The target is a CARD domain-containing protein from Oncorhynchus, possibly a single domain of it.

Target sequence: LAVDQLRFVRPKFVENVTEPTIKRLLDGLLQKKVVNDDEKDSVNVIAERADKARAIIDMVLKKGINACLILKTLLCEFDPFFFSDLCLS

Starting nanobody, numbered sequentially along the chain: QVQLVESGGGLVQAGGSLRLSCTASGYIGKFNLLAWYRQAPGKERELVAAIDIGGSTKYADSVKGRFTISRDNTKNTVSLQMDSLKPEDTAVYYCNAILLRPELGIVDLFWGQGTQVTVSS

Nothing here has been tested in a laboratory: the structures and all changes in binding are computer predictions.

## Design 1

What happens when the starting nanobody, our initial baseline, takes L to K at position 33, A to P at position 50 and L to Y at position 100? Predicted binding is greatly reduced.

In the baseline, L33 in the CDR1 loop rests on target P80 and F81, A50 in CDR2 on F81, and L100 in CDR3 on T73, C76 and E77. The variant has no reliable pose. A charge, a backbone constraint and a bulky ring could each disturb these contacts, but their effects cannot be separated.

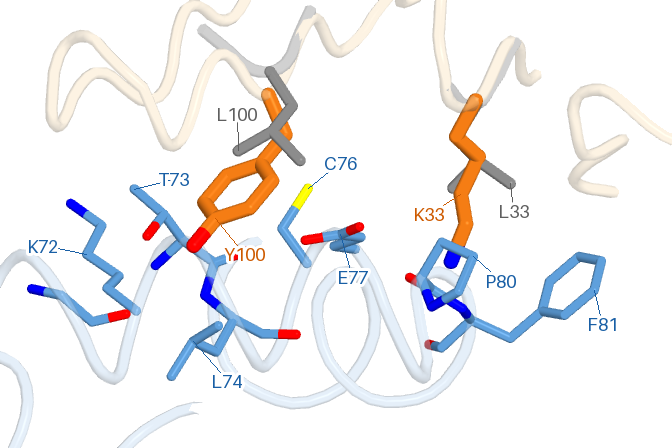
L to Y at position 100 and L to K at position 33 are overlaid on the baseline pose near target T73, C76, E77, P80 and F81, with old side chains gray, new ones orange and target residues blue. The close-ups each come from a single predicted structure, whose polar contacts are dashed; the text counts only contacts that most of the models share.

## Design 2

How does CDR2 respond to D to M at position 52 and S to W at position 56? The design comes out far behind in the prediction.

Both original residues lie against target F81, and the variant cannot be placed with confidence. Larger hydrophobic groups can suit an aromatic ring, but this pair may crowd it.

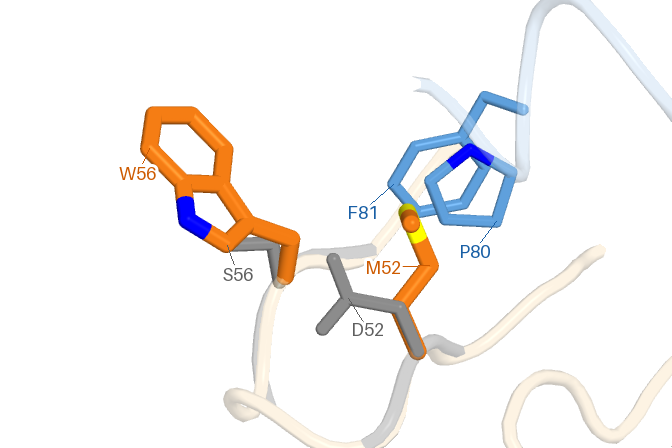
D to M at position 52 and S to W at position 56 are overlaid on the baseline pose beside target P80 and F81.

## Design 3

What follows from I to D at position 106 and L to Y at position 109, both in CDR3? Predicted binding is essentially unchanged.

I106 only grazes target T73, and D106 only grazes L69 and K72. Y109 keeps the leucine's contact with target L88 and adds F83. Binder V107 reaches target K72, while framework Y37 loses L88. Gains and losses may cancel, and the baseline stays.

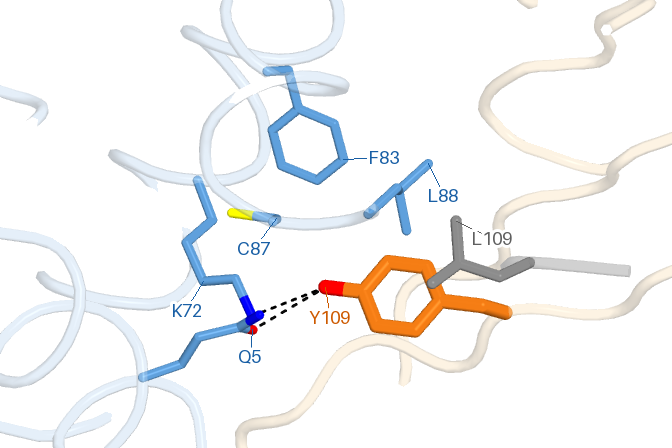
L to Y at position 109 is shown with target K72, F83 and L88.

## Design 4

Does F to M at position 31, in CDR1, make a difference? The prediction stays about level.

Neither side chain has a lasting contact with the target. Neighboring binder N32 gains a hydrogen bond to the backbone of target C76, without evident benefit, and the substitution is dropped.

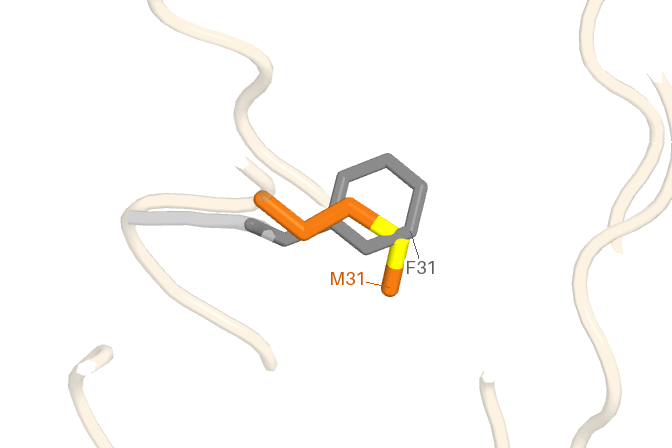
F to M at position 31 is shown with no target residue close enough to draw.

## Design 5

What about D to L at position 52 alone? The design is expected to bind about as well as the baseline.

Leucine keeps the aspartate's contact with target F81 and adds P80, while binder K58 forms a salt bridge with target D85. The acid therefore seems dispensable, but the extra contacts bring no clear advantage, so D52 stays.

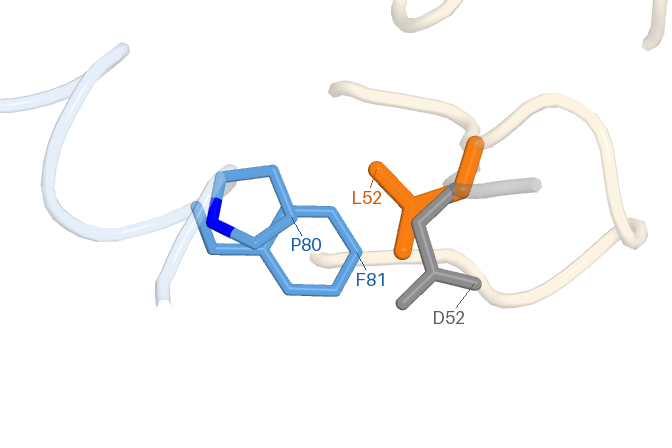
D to L at position 52 is shown beside target P80 and F81.

## Design 6

Where do G to S at position 29, P to R at position 102 and V to I at position 107 lead? Predicted binding is improved, and this becomes the baseline.

Position 29, in CDR1, makes no steady contact before or after. In CDR3, R102 forms a salt bridge with target E77, where proline offered no lasting contact. I107 keeps the valine's packing on target T73, C76 and F83 and extends it to K72, although binder Y37 loses L88. Charge pairing and fuller packing are both plausible causes, but neither is tested alone.

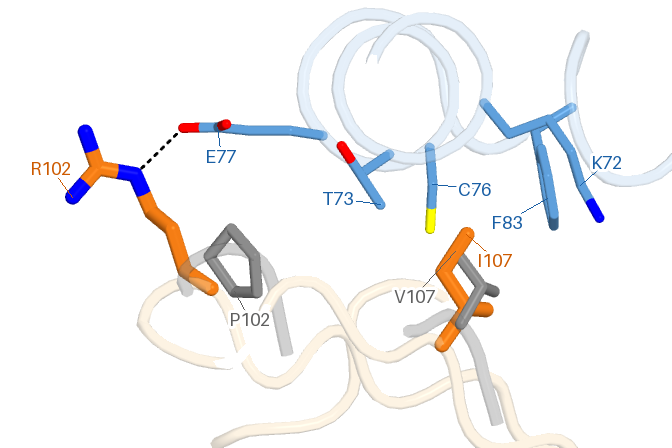
V to I at position 107 and P to R at position 102 are shown with target K72, T73, C76, E77 and F83.

## Design 7

How do L to T at position 33 and K to R at position 58 fare? This is expected to be a much weaker binder.

L33 covers target P80 and F81, whereas the smaller, more polar threonine just brushes P80. In CDR2, R58 lies on F81 as lysine did. Binder I98 and L109 both lose target L88, while L47 gains target S84 and L109 gains S89. Lost hydrophobic packing is a likely cause, though the arginine may contribute.

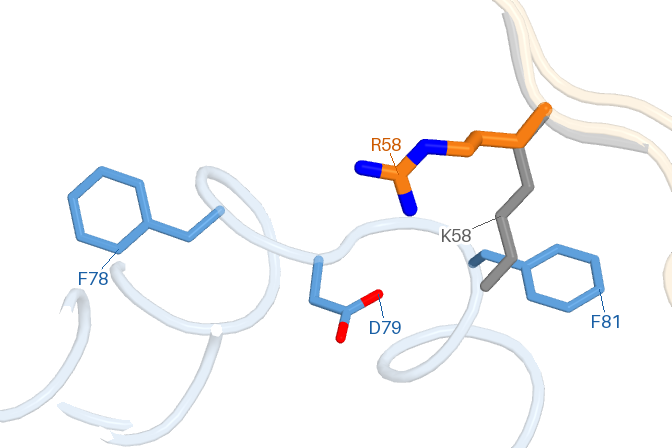
K to R at position 58 is shown near target F78, D79 and F81, with the old binder overlaid on the new pose.

## Design 8

What comes of L to E at position 33, S to Y at position 56 and I to W at position 98? Predicted binding falls sharply, and no dependable pose emerges.

In the baseline, L33 and S56 meet target F81, and I98 in CDR3 lies on F83, S84 and L88. Burying a glutamate against nonpolar groups is usually costly, and either new ring might be too large.

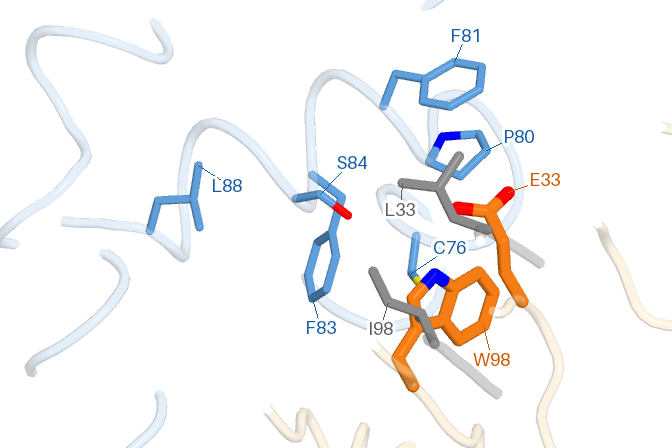
I to W at position 98 and L to E at position 33 are shown with target P80, F81, F83, S84 and L88.

## Design 9

What is the effect of A to M at position 50, I to F at position 51 and L to N at position 100? The design lands far behind in the prediction.

A50 sits against target F81, I51 scarcely reaches it, and L100 now rests on T73 and E77. The variant's placement is too uncertain to assign new contacts. Crowding in CDR2 or the loss of leucine's nonpolar surface could be responsible.

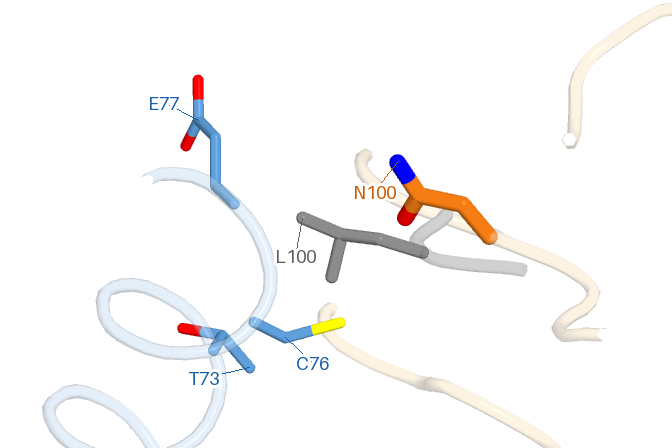
L to N at position 100 is overlaid on the baseline pose near target T73, C76 and E77.

## Design 10

What does G to L at position 105, in CDR3, do? The design is expected to be a stronger binder and becomes the baseline.

Glycine, lacking a side chain, hardly meets target T73. Leucine packs against both T73 and I70. This substitution comes alone, so it earns the credit, probably by covering nonpolar helix surface that was left open.

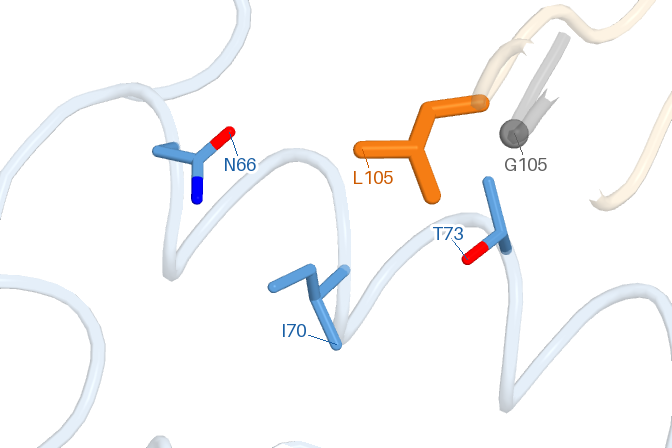
G to L at position 105 is shown with target N66, I70 and T73.

## Design 11

Does S to A at position 56 matter? Predicted binding is about the same.

Alanine lies against target F81 just as serine does, suggesting that the hydroxyl contributes little. The baseline keeps its serine.

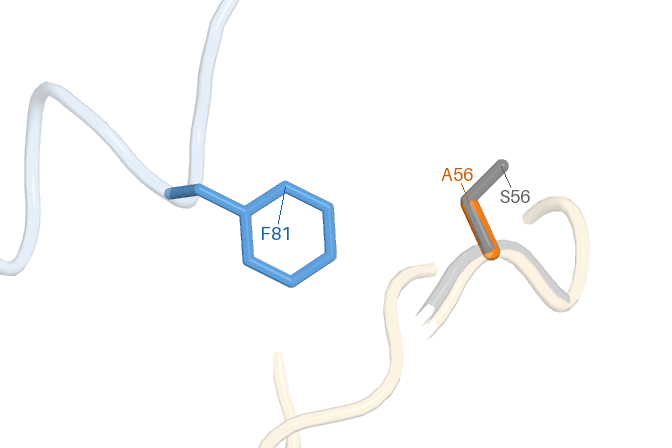
S to A at position 56 is shown beside target F81.

## Design 12

How does the nanobody take I to K at position 53 and L to I at position 109? It comes out ahead in the prediction, and both substitutions join the baseline.

Position 53, in CDR2, has no stable target contact with either residue, and I109 rests on target L88 as leucine did. The new feature is a hydrogen bond from framework R45 to the backbone of L88. A subtle repositioning may allow it, but the substituted residues' own contacts do not explain the gain.

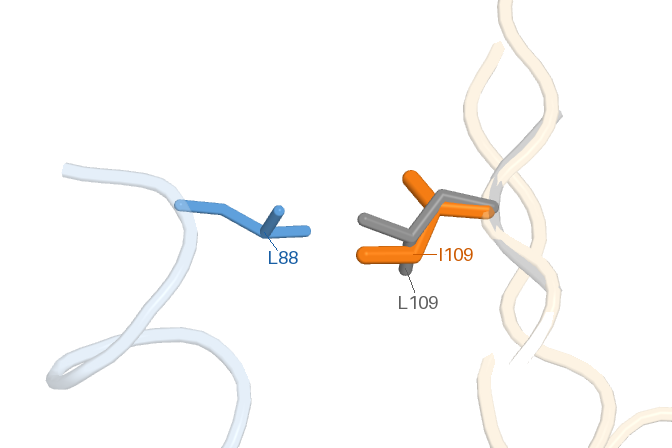
L to I at position 109 is shown beside target L88.

## Design 13

What changes with T to I at position 57, in CDR2? Predicted binding holds steady.

Both residues only skim target F81, so the added hydrophobicity probably has little to cover. T57 is retained.

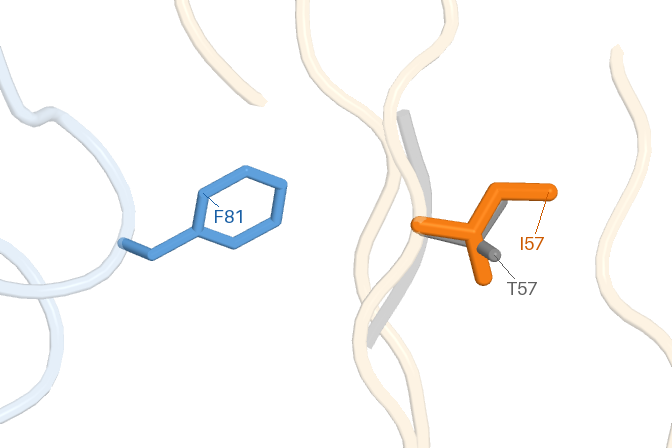
T to I at position 57 is shown near target F81.

## Design 14

What happens with L to F at position 100 alone? Predicted binding is greatly reduced.

Phenylalanine still meets target T73 and E77, but binder L105 loses its packing on I70 and T73. Binder Y37 and W111 pick up target L88, and Y37 forms a hydrogen bond to the backbone of S84, without making up the loss. The ring may displace the CDR3 loop, showing how a residue can keep its own partners yet cost a neighbor its contacts.

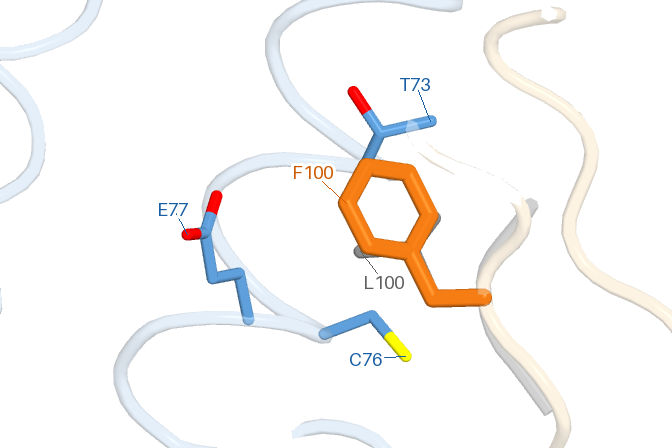
L to F at position 100 is shown with target T73, C76 and E77.

## Design 15

What results from D to F at position 52, K to R at position 58 and N to D at position 96? A much weaker binder is expected.

The pose shifts. Position 52 trades target F81 for P80, and position 96, at the base of CDR3, loses its faint contact with L88. R58 keeps F81 and adds a salt bridge to target D79, while binder L47 gains F81 and I109 gains S89. However, binder L33 and A50 come off F81, and the R45 hydrogen bond disappears. The new contacts apparently cannot replace the original fit.

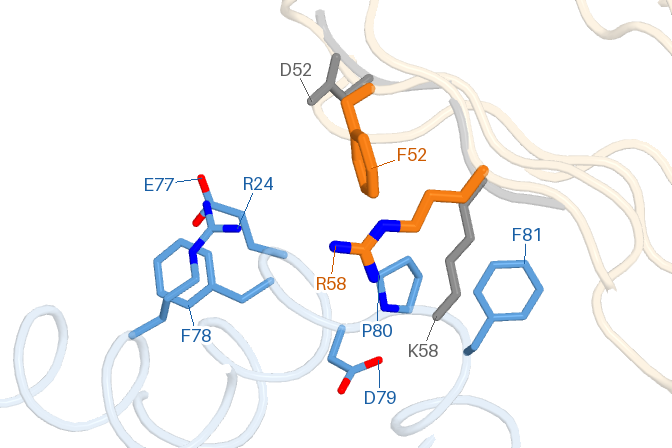
K to R at position 58 and D to F at position 52 are shown near target D79, P80 and F81, with the old binder overlaid on the new pose.

## Design 16

How do L to I at position 100 and I to T at position 107 compare with the baseline? They leave the design far behind in the prediction.

I100 keeps target E77 but swaps T73 for C76. T107 keeps C76 and F83 but loses K72 and T73. Both positions thus leave T73, suggesting that side-chain shape and reach matter along this helix.

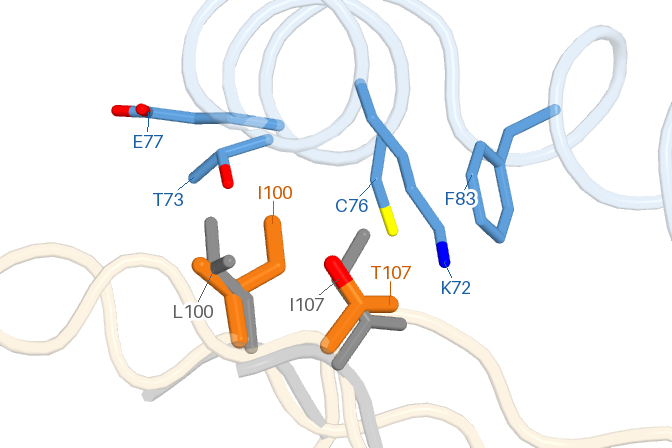
I to T at position 107 and L to I at position 100 are shown with target K72, T73, C76, E77 and F83.

## Design 17

What do S to T at position 56, L to E at position 100 and L to I at position 105 produce? Predicted binding drops steeply.

T56 stays on target F81, and I105 keeps I70 and T73 while adding L69. E100 still meets T73 but brings a negative charge close to target E77, and binder R45 loses its hydrogen bond to L88. Charge repulsion is a likely contributor, though it is not isolated.

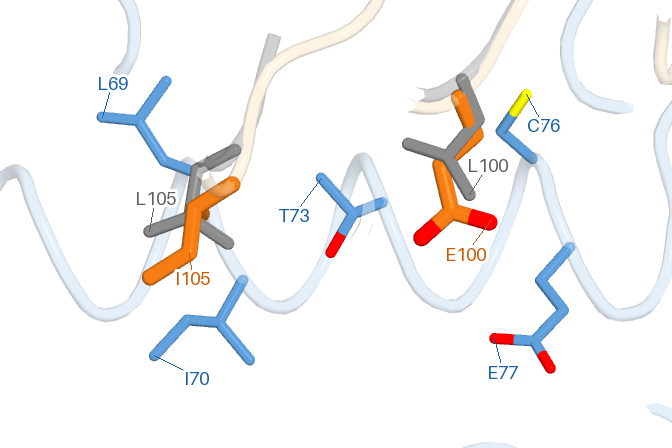
L to I at position 105 and L to E at position 100 are shown with target L69, I70, T73, C76 and E77.

## What the predictions favor

The best overall is design 12, which carries S29, K53, R102, L105, I107 and I109. Its interface is confidently modelled, and it is expected to be a much stronger binder than the starting nanobody.

Its sequence is: QVQLVESGGGLVQAGGSLRLSCTASGYISKFNLLAWYRQAPGKERELVAAIDKGGSTKYADSVKGRFTISRDNTKNTVSLQMDSLKPEDTAVYYCNAILLRRELLIIDIFWGQGTQVTVSS

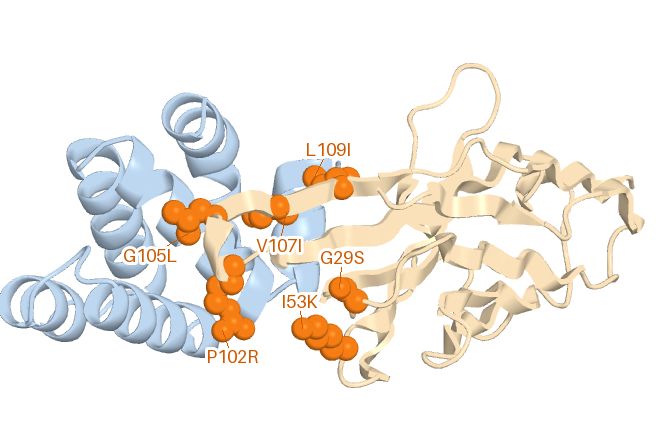
The final complex is shown with the target pale blue, the binder pale orange and side chains that differ from the start as orange spheres.

Along the target helix from I70 to E77, the predictions favor aliphatic CDR3 side chains: L105 on I70 and T73, I107 on K72, T73, C76 and F83, and L100 on T73 and E77. Binder R102 complements target E77 with a positive charge. Leucine is the safest choice at position 100. Phenylalanine alone greatly reduces predicted binding, and every other replacement appears in a design that falls far behind.

Around target P80 and F81, the predictions favor keeping binder L33, A50 and K58, although these are only ever changed alongside other positions. Position 52 accepts aspartate or leucine, and position 56 serine or alanine. Near target F83, S84 and L88, binder I98 and I109 supply hydrophobic packing, while framework Y37 and R45 supply hydrogen bonds to S84 and the L88 backbone.

The changes to avoid, as far as these often combined substitutions show, are polar or charged residues at binder position 33, an acid facing target E77, and bulky rings at positions 52, 56, 98 and 100. Predicted binding benefits most clearly from covering open nonpolar surface while leaving the existing fit intact.